Q: The target is the head-tail joining protein from Spartinivicinus, possibly just one domain of it.

Target sequence: MSFYESLAGTAVNLLQQFGTQTVLIRTTGEEFDPVTGRVTPGTTEQLKTNGVLTSFTKTTETALGGNIVAGDMLLVLSAEVEPLSTDKLLVNGEPWTIVRILPVNPAGTPISYKVQVRK

Starting nanobody, numbered sequentially: QVQLVESGGGLVQAGGTLKLSCAASGSISSFNIMAWYRQAPGKQRELVASIIGGSNLRYADSVKGRFTISKDNAENTLYLRMNSLKPEDTAVYYCKAIRIGALDIEEYWGQGTQVTVSS

Folding the sequences together gives this model.
Amino acid sequence: MSFYESLAGTAVNLLQQFGTQTVLIRTTGEEFDPVTGRVTPGTTEQLKTNGVLTSFTKTTETALGGNIVAGDMLLVLSAEVEPLSTDKLLVNGEPWTIVRILPVNPAGTPISYKVQVRK
Amino acid sequence: QVQLVESGGGLVQAGGTLKLSCAASGSISSFNIMAWYRQAPGKQRELVASIIGGSNLRYADSVKGRFTISKDNAENTLYLRMNSLKPEDTAVYYCKAIRIGALDIEEYWGQGTQVTVSS
């Protein structure tokens, strides 16, 4: 097991132990046919994972390019599920909007995601 | 690297009050998780209380309503106020701090402070 694989396992365990239930609501497979004008409805699924809402650090603010609005939070998400910027997000049942995602994936090994979220 | 040093333990009669402190050698404002654990003789170490994301407070069922976890970022100190103490609360109490960083996970334990509750 590589160093980063061990680190990813530790992150998952800590976020399972201390995180709050986090749900990504994802719609996939929605298609528009420009010839016929028809829209094929997508499917919506709920992807359960764990996260911790926290304050931004200076390092994280710099990585996000300084576009942080009052009331924004940083969500540290488990790498068990990869978030997409188009997902709708529930953190402990409360809706948040995904503003930006910073993957933490050294050497291609996902450890966590740092997600800027906004109400 | 951060060192955590617990203090404030001691002998107290049942029904009494005690306040534990965990002084950190560096800033605590960036830790995602800070927690108190305890270990009674012959038992496994158990989580007592935690602060998650700086503001989400959680307590073990056995201490809810009696214990209060708090922190002071300016003093870099985590606290546990213990009211209505019972002999069953007798244990070594440890503080823990966790930072899930960009490329690492930092976990720090204190050395523990003994709490003894006499009947």

A: All structures and binding effects here are a model's best guesses, not measurements.

Q: Binder G101, in CDR3, grazes target V104 and K114. Is G101L favourable or unfavourable?

A: Unfavourable, by prediction. The mutant has no reliable pose, so contacts cannot explain why.

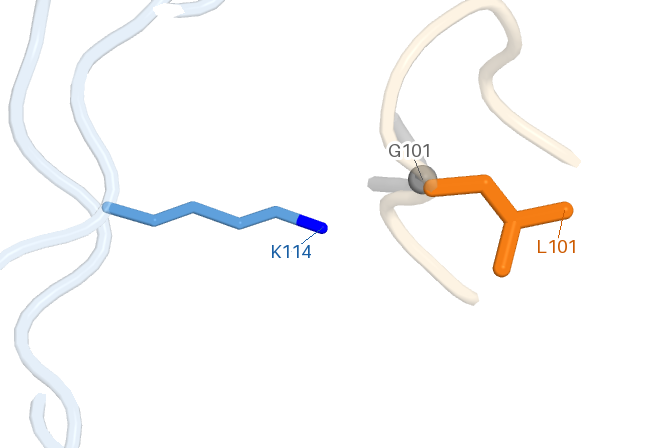
G101L beside target K114, with old side chains gray, new ones orange and target residues blue. Dashes in these pictures mark polar contacts in a single prediction; the discussion ignores those that don't recur across predictions.

Q: In CDR2, R58 hydrogen-bonds to the target backbone at F18 and G19, while CDR3's A102 skims V104 and K114. Does R58K+A102D compromise binding?

A: No, it is predicted to match the start. K58 keeps only the F18 bond. D102 forms a salt bridge with target K114, but binder I100 loses its backbone bond there, so the changes may cancel.

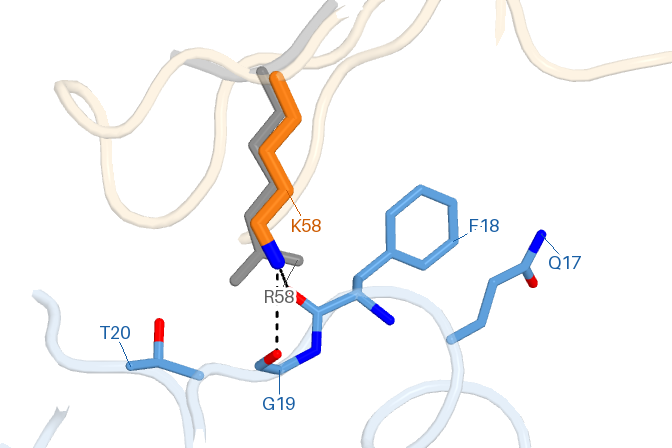
R58K with target Q17, F18, G19 and T20.

Q: CDR1's A35 has no steady target contact. Is binding impaired by A35W?

A: Yes, severely in the model, which cannot place the mutant confidently. Tryptophan is probably too bulky for this spot near target F18.

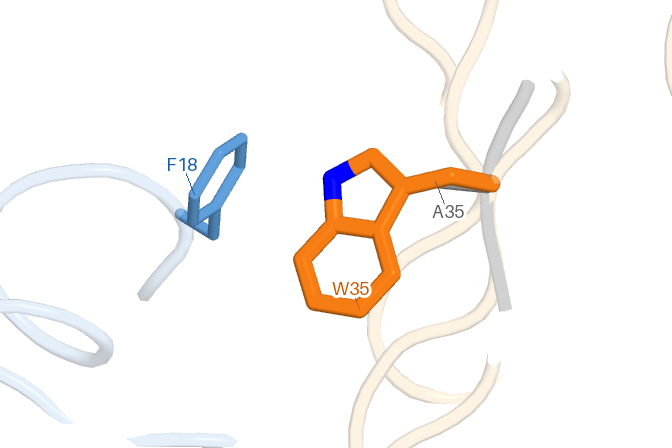
A35W beside target F18.

Q: CDR2's S50 packs against target F18, and CDR3's D104 brushes L7. Is S50E+D104W worth it?

A: Probably not; predicted binding falls sharply, with no dependable pose. Burying a charge against phenylalanine could be costly, though either substitution may be responsible.

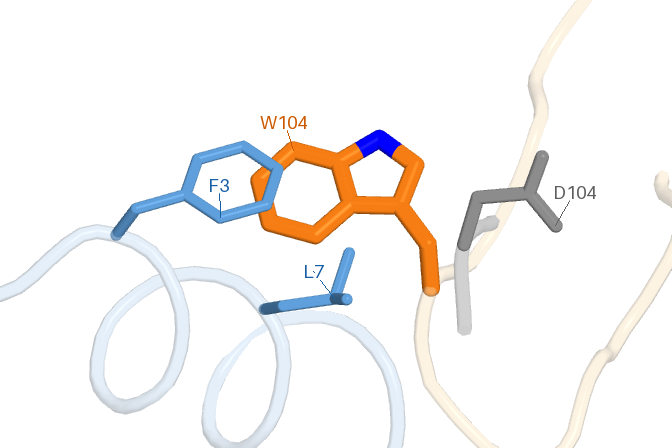
D104W overlaid on the earlier pose, with target F3 and L7.

Q: CDR1's S30 only grazes target T57. Is S30D favourable or unfavourable?

A: Strongly favourable, by prediction, and it becomes the current lead. D30 still just grazes T57, but binder N32 now packs against target T54 and hydrogen-bonds to T54 and the S55 backbone. Contacts with target V52, G19 and L15 drop away. The benefit seems indirect, perhaps from reseating CDR1.

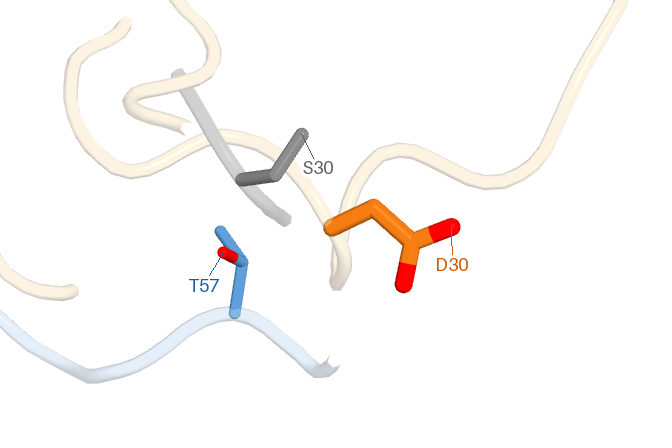
S30D beside target T57.

Q: With D30 present, G101's backbone hydrogen-bonds to target K114. Does G101L compromise binding now?

A: No, it matches the current lead in the model. The K114 bond survives. Binder G53 gains bonds to target T54 and S55, while I100 and A102 lose theirs to T57 and T59, perhaps an even trade.

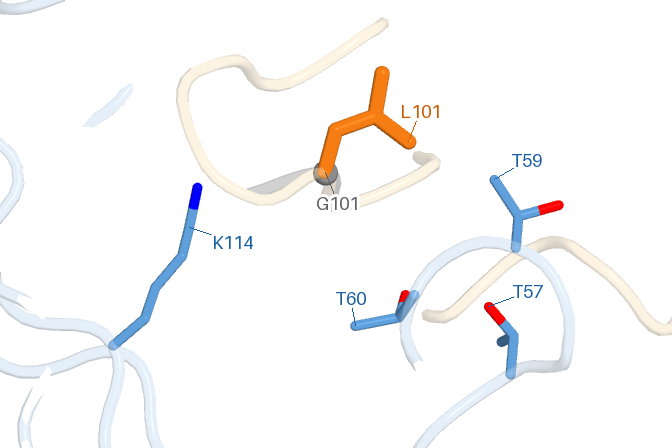
G101L with target T57, T59, T60 and K114.

Q: S50 rests against target F18, and D104 skims L7 and K114. Is binding impaired by S50T+D104R?

A: Yes, predicted binding is badly impaired. T50 still meets F18 and R104 grazes target L7 and I111, but the pose shifts and binder N32 loses T54 and S55. Either added bulk or the reversed charge might displace the nanobody.

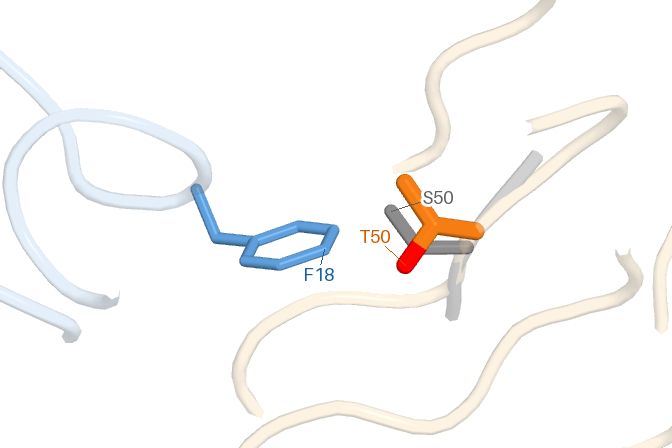
S50T beside target F18.

Q: R58 bonds to target F18's backbone, and CDR3's I98 packs against L14 and F18. Is R58Y+I98D worth it?

A: Probably not; a steep drop is predicted, and no trustworthy pose emerges. Aspartate should suit that hydrophobic patch poorly, though Y58 could contribute.

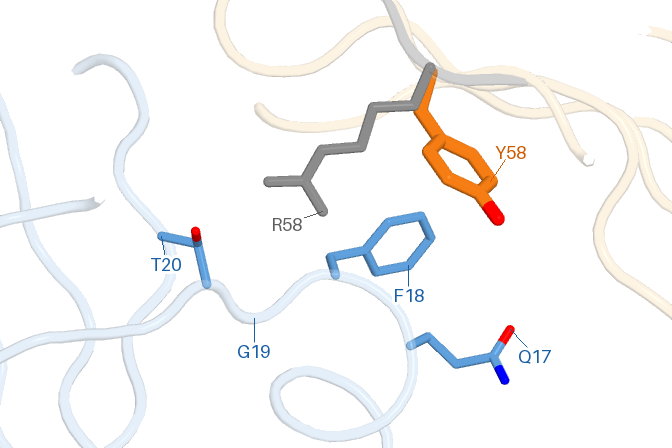
R58Y overlaid on the earlier pose, with target Q17, F18, G19 and T20.

Q: G101 bonds to target K114, and D104 lightly touches L7 and K114. Is G101L+D104P favourable or unfavourable?

A: Neither; the prediction looks neutral. L101 keeps the bond and packs against target L74, V76 and K114, while P104 meets L7. That packing may offset hydrogen bonds lost by binder N32 and I100.

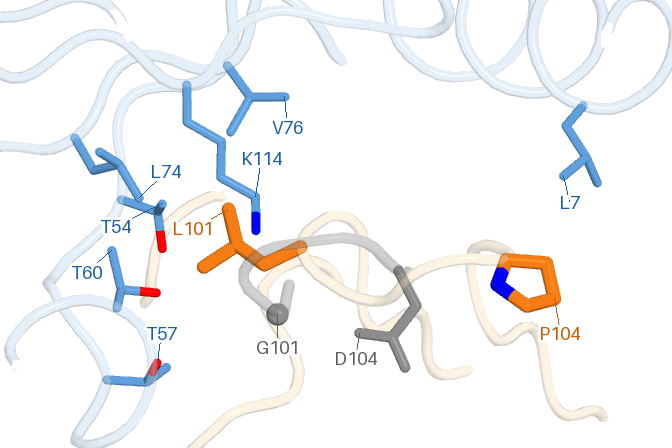
G101L+D104P with target L7, T54, T57, T60, L74, V76 and K114.

Q: CDR1's N32 packs against target T54 and hydrogen-bonds to T54 and S55. Does N32W compromise binding?

A: Yes, heavily, according to the model. W32 lies against target L15 and V52 instead, and the pose shifts. Binder Y37 loses its bond to Q17, and A35 and I98 leave F18. The large ring probably cannot fit where asparagine does.

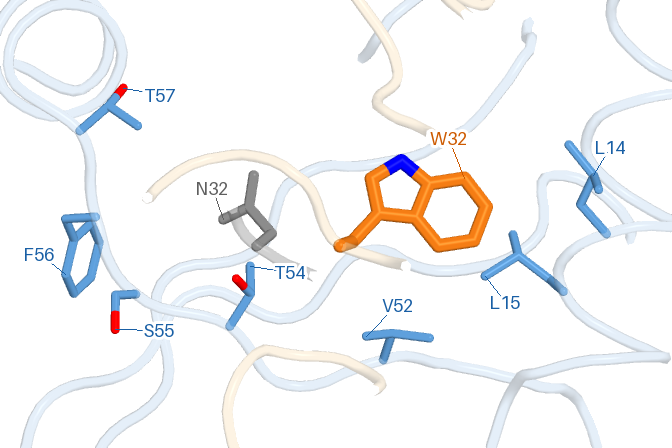
N32W with target L14, L15, V52 and T54 through T57.

Q: R58 bonds to target F18, and CDR3's L103 brushes L7, V104 and K114. Is binding impaired by R58M+L103D?

A: Yes, a large loss is predicted. M58 makes no steady contact, D103 only brushes the same residues, and binder A35 leaves F18. Methionine cannot donate arginine's hydrogen bond, and aspartate may dislike its largely hydrophobic surroundings; their effects cannot be separated.

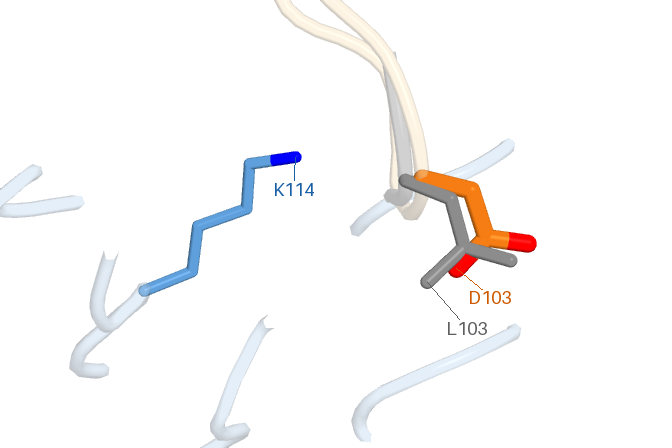
L103D beside target K114.

Q: In CDR3, I105 packs against target T10 and A11, and E107 grazes T10. Is I105V+E107D worth it?

A: Probably not; binding is expected to fall a long way. V105 meets target L7 and A11, D107 grazes L14, and binder N32 loses T54 and S55. Shortening both side chains may change how the nanobody sits on this helix.

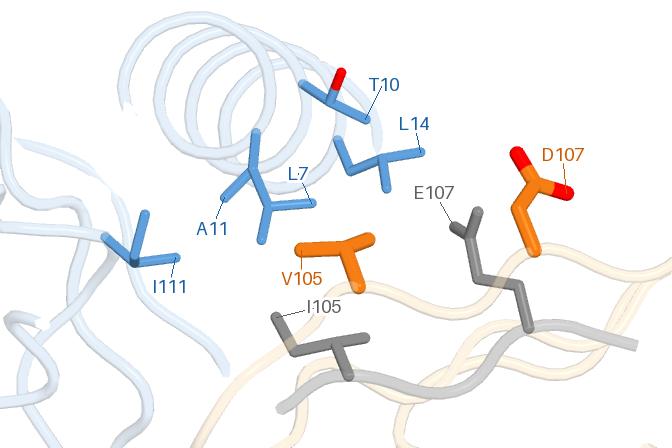
I105V+E107D with target L7, T10, A11, L14 and I111.

Q: G101 bonds to target K114, and L103 skims L7, V104 and K114. Is G101L+L103Y favourable or unfavourable?

A: Favourable in the model, so both join D30 in the current lead. L101 keeps the bond, and Y103 packs against target L102. Binder D104 and I105 gain packing with F3 and L7, and R58 regains G19. Since G101L alone looks neutral on the same background, the tyrosine's broader surface probably helps, though it may need L101.

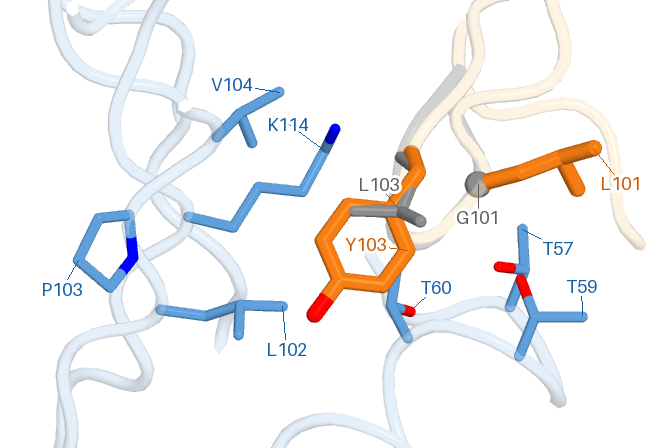
G101L+L103Y with target T57, T59, T60, L102, P103, V104 and K114.

Q: I98 sits against target L14 and F18, and neighbouring R99 brushes T57. Does I98S+R99Y compromise binding?

A: Yes, greatly, by prediction, leaving the pose uncertain. Serine, like the earlier aspartate, would remove hydrophobic packing, but neither appears without a second substitution.

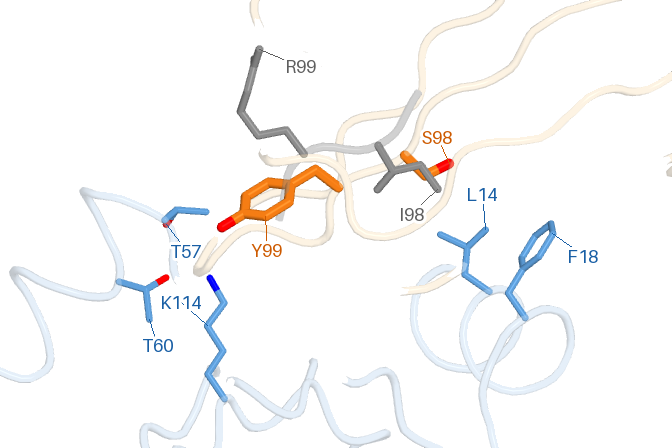
I98S+R99Y with target L14, F18, T57, T60 and K114.

Q: CDR2's N56 has no steady contact, while R58 packs against target F18 and bonds to F18 and G19. Is binding impaired by N56G+R58K?

A: No, predicted binding is preserved. G56 stays clear and K58 only grazes target Q17, F18 and G19. New contacts from binder I52, G53 and S55 to target T54, S55 and L53, respectively, may compensate.

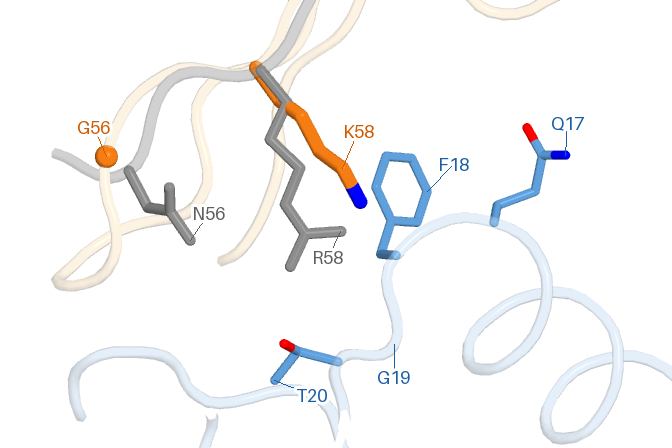
N56G+R58K with target Q17, F18, G19 and T20.

Q: S50 packs against target F18, and D104 against F3. Is S50P+D104T worth it?

A: Probably not; a major decline is predicted. P50 stays against F18 and T104 skims target L7 and I111, but the pose shifts and binder N32 loses T54 and S55. Every mutant changing both positions fares badly, whereas the one with D104P is neutral, hinting that S50 is the sensitive residue.

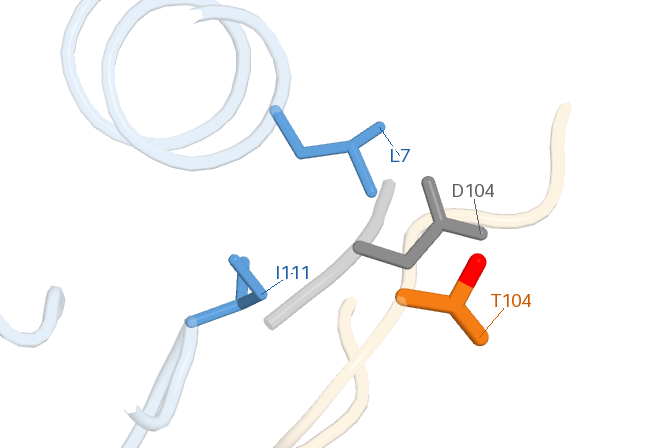
D104T with target L7 and I111, the old binder overlaid on the new pose.

Q: Which design is best overall?

A: S30D+G101L+L103Y, predicted to bind far better than the start, with a confidently modelled interface.

Final sequence: QVQLVESGGGLVQAGGTLKLSCAASGSISDFNIMAWYRQAPGKQRELVASIIGGSNLRYADSVKGRFTISKDNAENTLYLRMNSLKPEDTAVYYCKAIRILAYDIEEYWGQGTQVTVSS

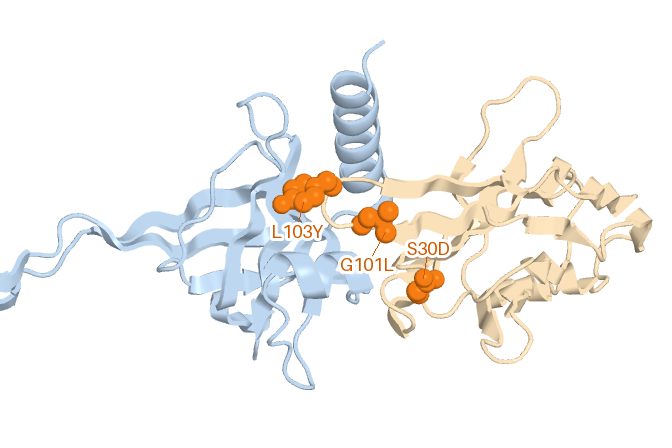
The final complex, target pale blue and binder pale orange, with substituted side chains as orange spheres.

Q: What does this target want from a binder?

A: The predictions favor enclosing target F18 with hydrophobic I33, L47, I52 and I98, plus small A35 and S50. At the rim, Y37 bonds to target Q17, and position 58 appears to prefer arginine or lysine. In CDR1, they favor aspartate at 30 and a compact polar N32 against target T54 and S55.

CDR3 supplies backbone bonds to target T57, T59 and K114, and hydrophobic packing from I100 against V76, Y103 against L102, and I105 against L7, T10 and A11. Leucine at 101 is tolerated once D30 is present.

The clearest thing to avoid is tryptophan at 32 or 35. On the weaker evidence of paired substitutions, the predictions also discourage replacing S50, making 98 polar, putting aspartate at 103, or shortening 105 and 107 together.